The target is YgaB-like protein from Caldibacillus debilis, and the binder is a three-helix minibinder.

Target sequence: MEDPKHTLAYIRSELLRIETMAGTLSAIEKEHFHQLNRFDQRELADLAVEEQNAARQLNAIRTICLSLSQKIGEMLQEEAGSGTSERRNHEAVH

Starting binder sequence: DDLRRELRDLKAEVREAKDEFRRGGPIPDEHRQILAEIYERNALLIEVALALIDELEDPDGDGEDDRRPRNERLFRRVDEYARRRLRRRRRFRR

Folding the sequences together gives this model.
């Protein structure tokens, strides 16, 4: 059995890295949206809607990655605090 | 997992948006290209997140040889895009 704490910490770190990158892309999208609004609009209205959709997708990515990171953080905290849960669950069944 | 399914649905949504945008429309080519690149990068982030969930759900399956290096390549592609867009944004504001 490998060290699951090391793997969980790696995955949590990478999920937070994705969240940070999605935040950077979201900021770029919001700036592009504001630039489009400075130009008239008309034909740009559809483009502005697509920018908001892309930003929504980025926010969804951030939310999911944060939720996973929090769940993994809770798993790591339980390992550090209790350290016996997985052993007791399996042994208690038998 | 609920979060895995949410990510897969989001990935499909991103791909459909990218394909519709590539088929064209009245949107100016410059802005269409910007949105297509953004949708492409959103899909890359989702692929990294899905790979991390696969690693989480299969903790002993580290035998997947290219999973982590592939994720790093995808991150680098997103980071290069973000840096390029930030530099391009600066030129627009002049």

Everything below, the structures as well as the outcomes, is the output of a structure prediction model, and none of it has been tested in the lab.

## Trial 1: R68→E and F75→M

Now, when it comes to R68→E with F75→M, predicted binding to the target gets much worse, so the starting design remains the parent sequence. Both residues sit on the binder's third helix. In the parent, R68 lies against the target's Y10 and F75 against its R17. The model places neither new side chain reliably. R68→E reverses a charge and F75→M gives up an aromatic ring, and either could plausibly hurt, but the pair can't be separated here.

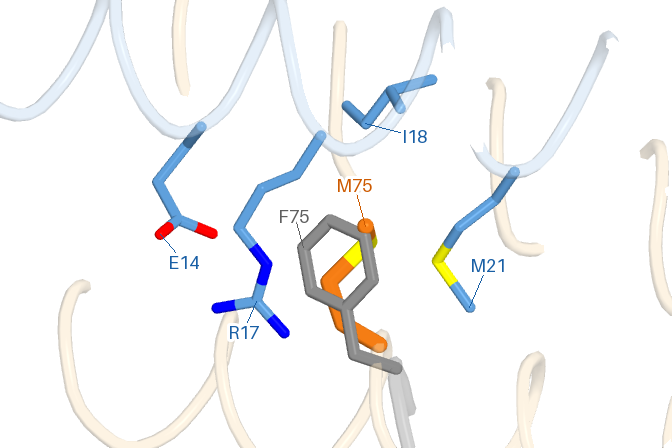
Close-up of F75→M, with the old side chain in gray, the new one in orange and the target's E14, R17, I18 and M21 in blue. These views use one predicted model apiece and draw its polar contacts as dashes; only those that persist from model to model count as bonds in the text.

## Trial 2: L10→T and Y81→W

The way I see it, L10→T with Y81→W is a large predicted loss for binding, and the parent sequence stands. L10, on the first helix, rests on the target's Q57, A60 and I61, while Y81, on the third, rests on L25. Neither replacement settles into a dependable position. Threonine is smaller and more polar than leucine, which probably suits the nonpolar A60 and I61 less well, though the tryptophan may share the blame.

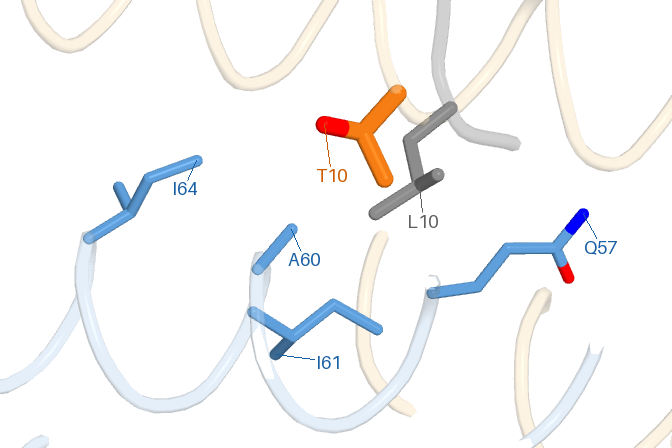
Close-up of L10→T beside the target's Q57, A60, I61 and I64.

## Trial 3: N42→V

Following N42→V, this binder is predicted to bind the target far less tightly, and the substitution is dropped. N42 is on the second helix, where its side chain hydrogen-bonds to the target's Q57 and also touches L58. The valine has no trustworthy placement in the model. Since this candidate carries a single substitution, the loss belongs to it. A likely reason is that valine's side chain can't hydrogen-bond, leaving Q57 without its partner.

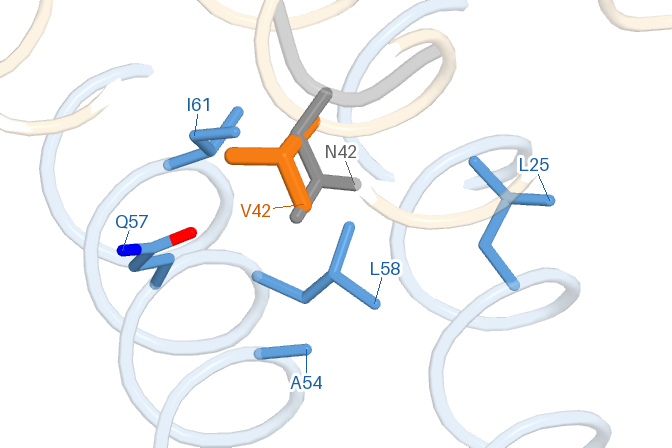
Close-up of N42→V, the variant laid onto the earlier design's pose, with the target's L25, A54, Q57, L58 and I61.

## Trial 4: P26→Y and L45→Y

Here P26→Y with L45→Y is examined. Predicted binding to the target is strongly diminished by the pair, and the parent sequence is kept. P26, in the loop before the second helix, only grazes the target's E43. L45, on that helix, sits against I18, M21 and A22, a nonpolar patch. Neither tyrosine gets a clear position. At 45, tyrosine brings extra bulk and a polar hydroxyl, which may fit that patch poorly, but the effect of P26→Y is not isolated.

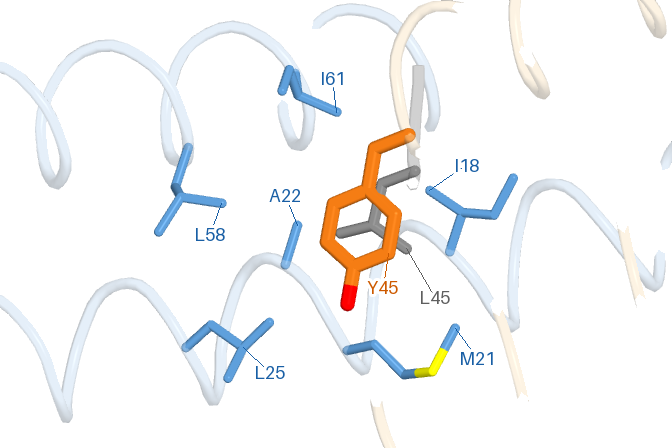
Close-up of L45→Y near the target's I18, M21, A22, L25, L58 and I61.

## Trial 5: I53→L and F92→Y

Following I53→L with F92→Y, predicted binding to the target is about unaltered, so the parent sequence stays in place. On the second helix, I53 touches the target's L68, and so does the leucine that replaces it. Near the end of the third helix, F92 has only a marginal contact with Q35, and the tyrosine has no lasting one. Isoleucine and leucine are similar in size and equally nonpolar, which probably explains why the L68 contact survives.

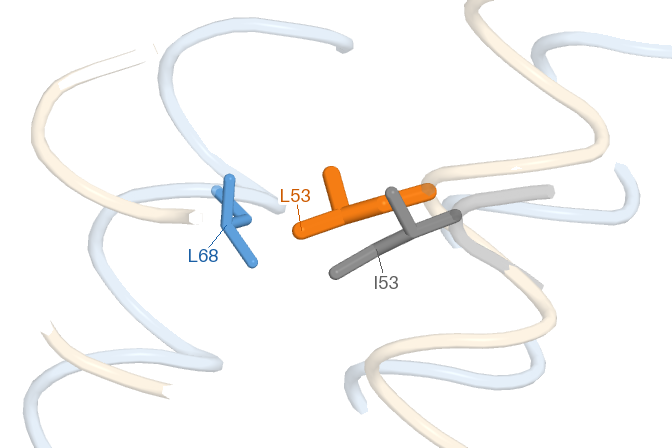
Close-up of I53→L beside the target's L68.

## Trial 6: H31→I and I38→L

Now, when it comes to H31→I with I38→L, predicted binding gets much worse, and neither substitution is carried forward. Both positions are on the second helix. H31 hydrogen-bonds to the target's H32 and leans on L36 and L47, and I38 touches E29. The model is unsure where either new side chain goes. Isoleucine can't replace the histidine's side-chain hydrogen bond, which may be part of the cost, but I38→L could contribute too.

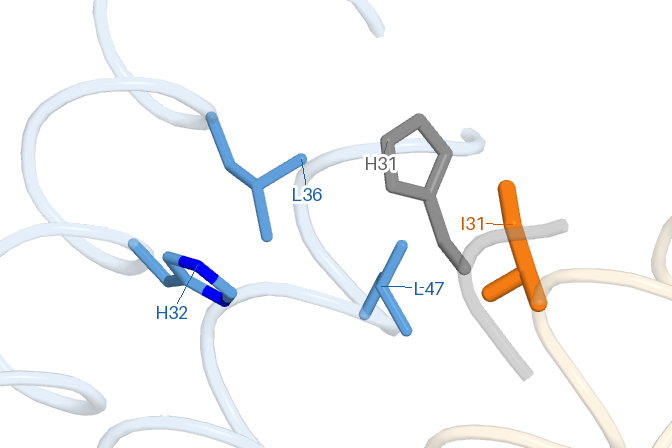
Close-up of H31→I with the target's H32, L36 and L47.

## Trial 7: E6→Y

The way I see it, E6→Y is a predicted loss for binding, and the parent sequence is unchanged. E6 is on the first helix and makes only slight contact with the target's I64. The tyrosine might be expected to cover more of that isoleucine, yet its position is not predicted with any certainty. Tyrosine is much bulkier than glutamate, so a lack of room beside I64 is a reasonable guess.

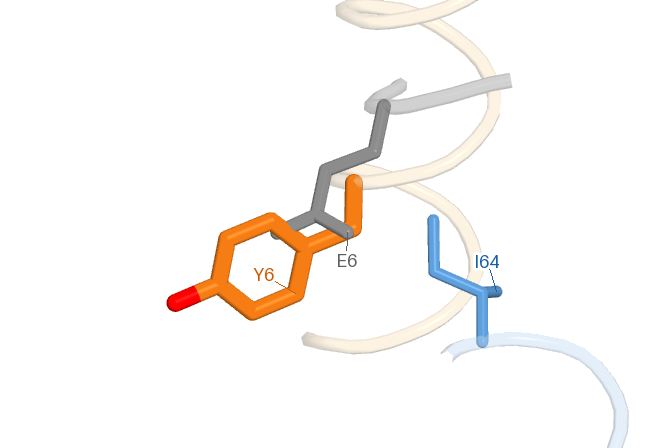
Close-up of E6→Y beside the target's I64.

## Trial 8: I38→L and R85→N

Following I38→L with R85→N, this binder is predicted to bind the target less tightly, and the pair is set aside. I38, on the second helix, touches the target's E29; R85, on the third, lies along I28. Neither new residue can be placed with confidence. I38→L has now appeared in two losing candidates, each time with a partner, so suspicion is fair but proof is missing. The contacts don't say which substitution matters more.

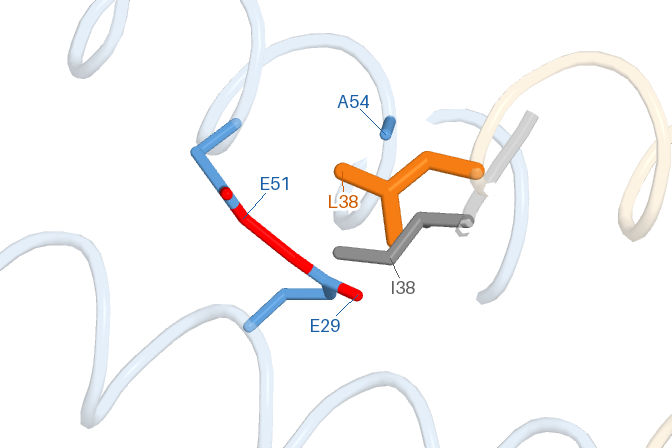
Close-up of I38→L near the target's E29, E51 and A54.

## Trial 9: D1→S

Here D1→S is examined. Predicted binding to the target is greatly enhanced by it, and the candidate becomes the new parent sequence. Residue 1 lies in the loose start of the chain and has no stable contact with the target, as aspartate or as serine. Elsewhere, the binder's I27 now touches the target's D46, Y39 hydrogen-bonds to N53, and R41 reaches L25. In exchange, F21 leaves L47, and H31 loses H32 and L36. These contacts don't explain so large a gain.

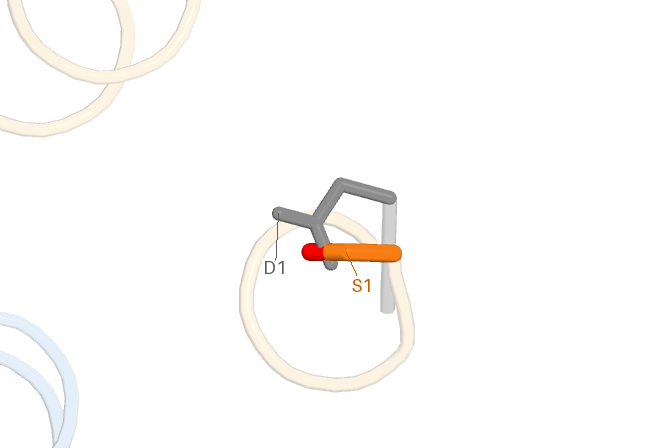
Close-up of D1→S, where no target residue is near enough to be drawn.

## Trial 10: R68→K

Following R68→K, predicted binding to the target is reduced, and the arginine stays. R68, on the third helix, lies against the target's Y10, and the lysine hardly meets that ring. The positive charge is kept, so charge alone doesn't seem to be what counts. Arginine's broad, flat end group probably covers an aromatic ring better than lysine's slim amine. That also fits the earlier failure with glutamate here, although that candidate had a second substitution.

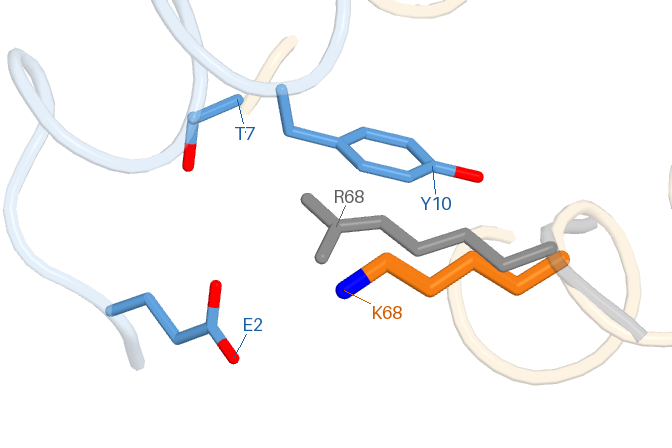
Close-up of R68→K with the target's E2, T7 and Y10.

## Trial 11: L35→A and R89→F

Now, when it comes to L35→A with R89→F, predicted binding gets better, and both enter the parent sequence. On the second helix, L35 touches the target's L47 and E50; alanine keeps only E50, while the neighboring I34 picks up L47. On the third helix, R89 touches H32, and phenylalanine adds Q35 and L36. Nonpolar F89 against L36 is a plausible source of the gain, but the two substitutions are never tested apart. P28 and H31 also reach E43, while I27 loses D46 and L45 loses A22.

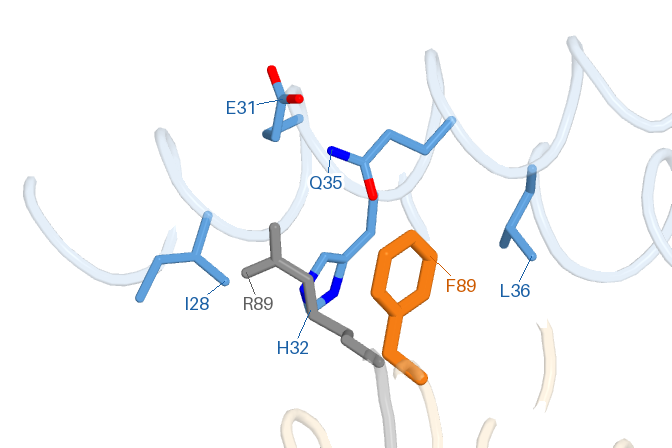
Close-up of R89→F with the target's I28, E31, H32, Q35 and L36.

## Trial 12: R93→I

The way I see it, R93→I is close to a non-event for predicted binding, and the parent sequence holds. R93, near the end of the third helix, just brushes the target's F39, and isoleucine rests on it more fully. L45 also regains A22, while A35 lets go of E50. A nonpolar side chain suits F39, but any benefit may be offset by that loss or may simply be small at this spot.

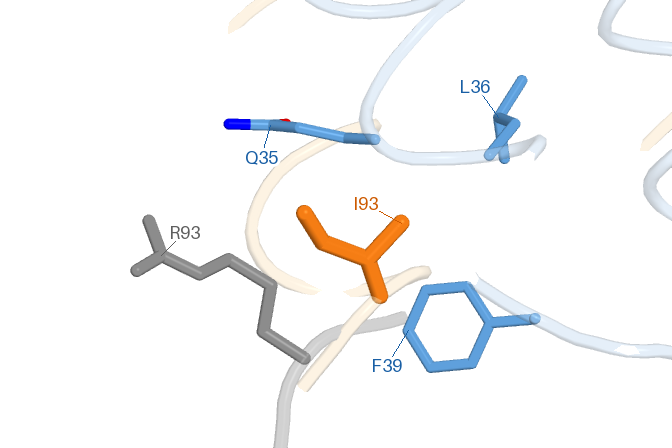
Close-up of R93→I with the target's Q35, L36 and F39.

## Trial 13: E6→Q, I53→V and R85→N

Following E6→Q, I53→V and R85→N, this binder is predicted to bind the target more tightly, and all of them join the parent sequence. Q6 sits more firmly on the target's I64 than E6 does, perhaps because it is uncharged. V53 keeps the contact with L68. R85 touches H32 and forms a salt bridge with E51; N85 gives that up for a hydrogen bond to H32, while F89 moves onto E51 and off Q35. The trial can't say which substitution helps.

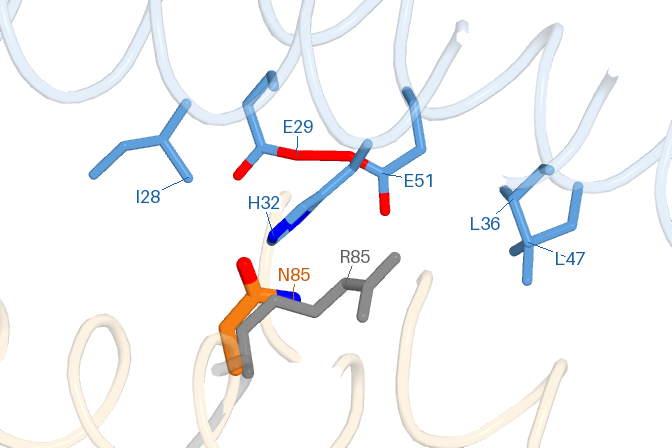
Close-up of R85→N with the target's I28, E29, H32, L36, L47 and E51.

## Trial 14: R93→K

Here R93→K is examined. Predicted binding to the target is about unaffected by it, and the arginine is retained. In the current parent, R93 rests on the target's Q35. Lysine keeps the positive charge but only skims Q35 and R38. With isoleucine also neutral here, position 93 seems to carry little of the predicted binding.

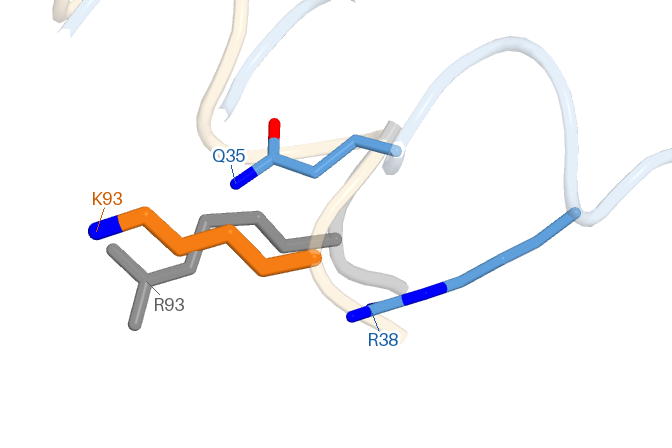
Close-up of R93→K with the target's Q35 and R38.

## Trial 15: F75→G

Following F75→G, predicted binding to the target is greatly reduced, and the phenylalanine stays. F75, on the third helix, covers the target's R17, I18 and M21. Glycine has no side chain to do this and merely brushes R17. Nearby, E72 loses its salt bridge with R17, along with its close approach to the like-charged E14, and L56 leaves I11. L45 gains I61, which evidently doesn't compensate. This substitution stands alone, so the lost aromatic bulk is the likely cause.

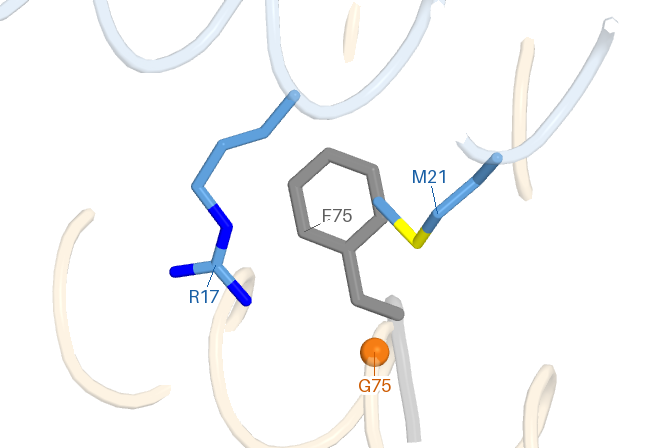
Close-up of F75→G, the old binder laid onto the new pose, with the target's R17 and M21.

## Trial 16: Q6→N, E13→L and L52→F

Now, when it comes to Q6→N, E13→L and L52→F together, predicted binding gets much worse, and the parent sequence is retained. On the first helix, Q6 touches the target's I64 and E13 forms a salt bridge with R56. On the second, L52 sits among I11, E14 and L15. None of the replacements is positioned reliably. Leucine can't pair with the charge on R56, one likely cost, but the shorter asparagine and bulkier phenylalanine may matter as well.

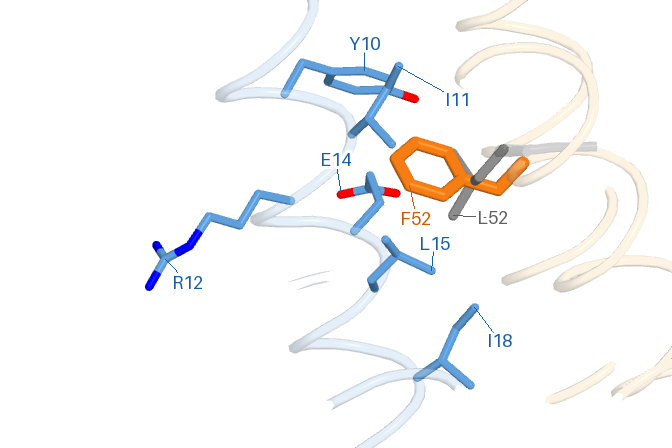
Close-up of L52→F, the variant laid onto the earlier design's pose, with the target's Y10, I11, R12, E14, L15 and I18.

## Trial 17: R41→S

The way I see it, R41→S is a predicted loss for binding, and the arginine is kept. R41, on the second helix, forms a salt bridge with the target's E29 and lies along L25. Serine is short and uncharged, so it keeps L25 but not E29, the probable reason for the loss. I38 moves from A54 to E29, Y39 hydrogen-bonds to the backbone of E50, and L45 gains M21, while H31 loses E43 and I34 loses L47.

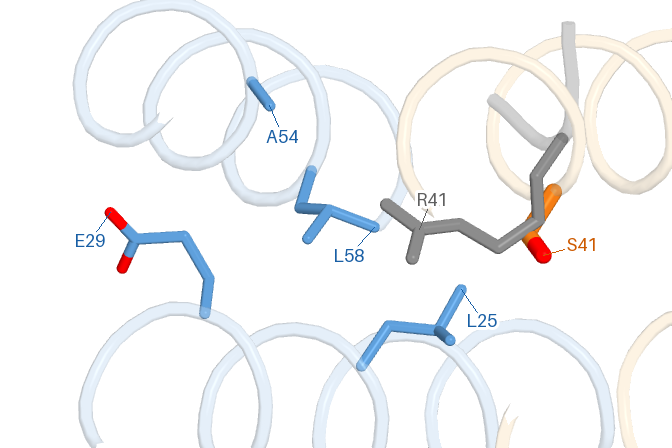
Close-up of R41→S with the target's L25, E29, A54 and L58.

## The best design and what the target wants

The best candidate is the parent sequence from trial 13, carrying D1→S, E6→Q, L35→A, I53→V, R85→N and R89→F. It is predicted to bind far better than the starting design.

Final binder sequence: SDLRRQLRDLKAEVREAKDEFRRGGPIPDEHRQIAAEIYERNALLIEVALALVDELEDPDGDGEDDRRPRNERLFRRVDEYARRNLRRFRRFRR

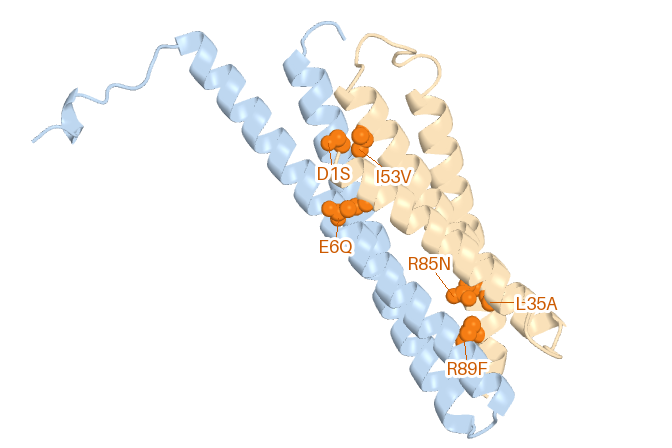
The whole final complex, with the target in pale blue, the binder in pale orange and the side chains that differ from the start as orange spheres.

The predictions favor a mostly nonpolar surface with polar partners at particular spots. On the first helix, L3, L7 and L10 line up along the target's A60, I61, I64 and L68. On the second, L45, I46, L52 and L56 meet nonpolar residues such as I11, L15, I18 and I61. Polar or oversized replacements at 10, 45 and 52 appear only in losing candidates, always in company, so keeping leucine there is prudent rather than proven. Position 53 seems to need only a modest nonpolar side chain facing L68.

The clearest lessons come from single substitutions. Keep N42, which hydrogen-bonds to Q57; R41, which pairs with E29; R68, which covers Y10; and F75, which covers R17, I18 and M21. Avoid valine at 42, serine at 41, lysine at 68 and glycine at 75. Avoid tyrosine at 6, where glutamine is part of an improved design. E13 opposite R56 and E72 opposite R17 look worth keeping for their charge, though neither is tested alone.

Around the target's H32 and L36, phenylalanine at 89 and asparagine at 85 belong to improved designs, but their individual shares are unknown, and R85→N also appears in a losing pair. Position 93 tolerates change. The large predicted gain from D1→S comes without a contact to explain it, so it is better treated as an observation than as a rule.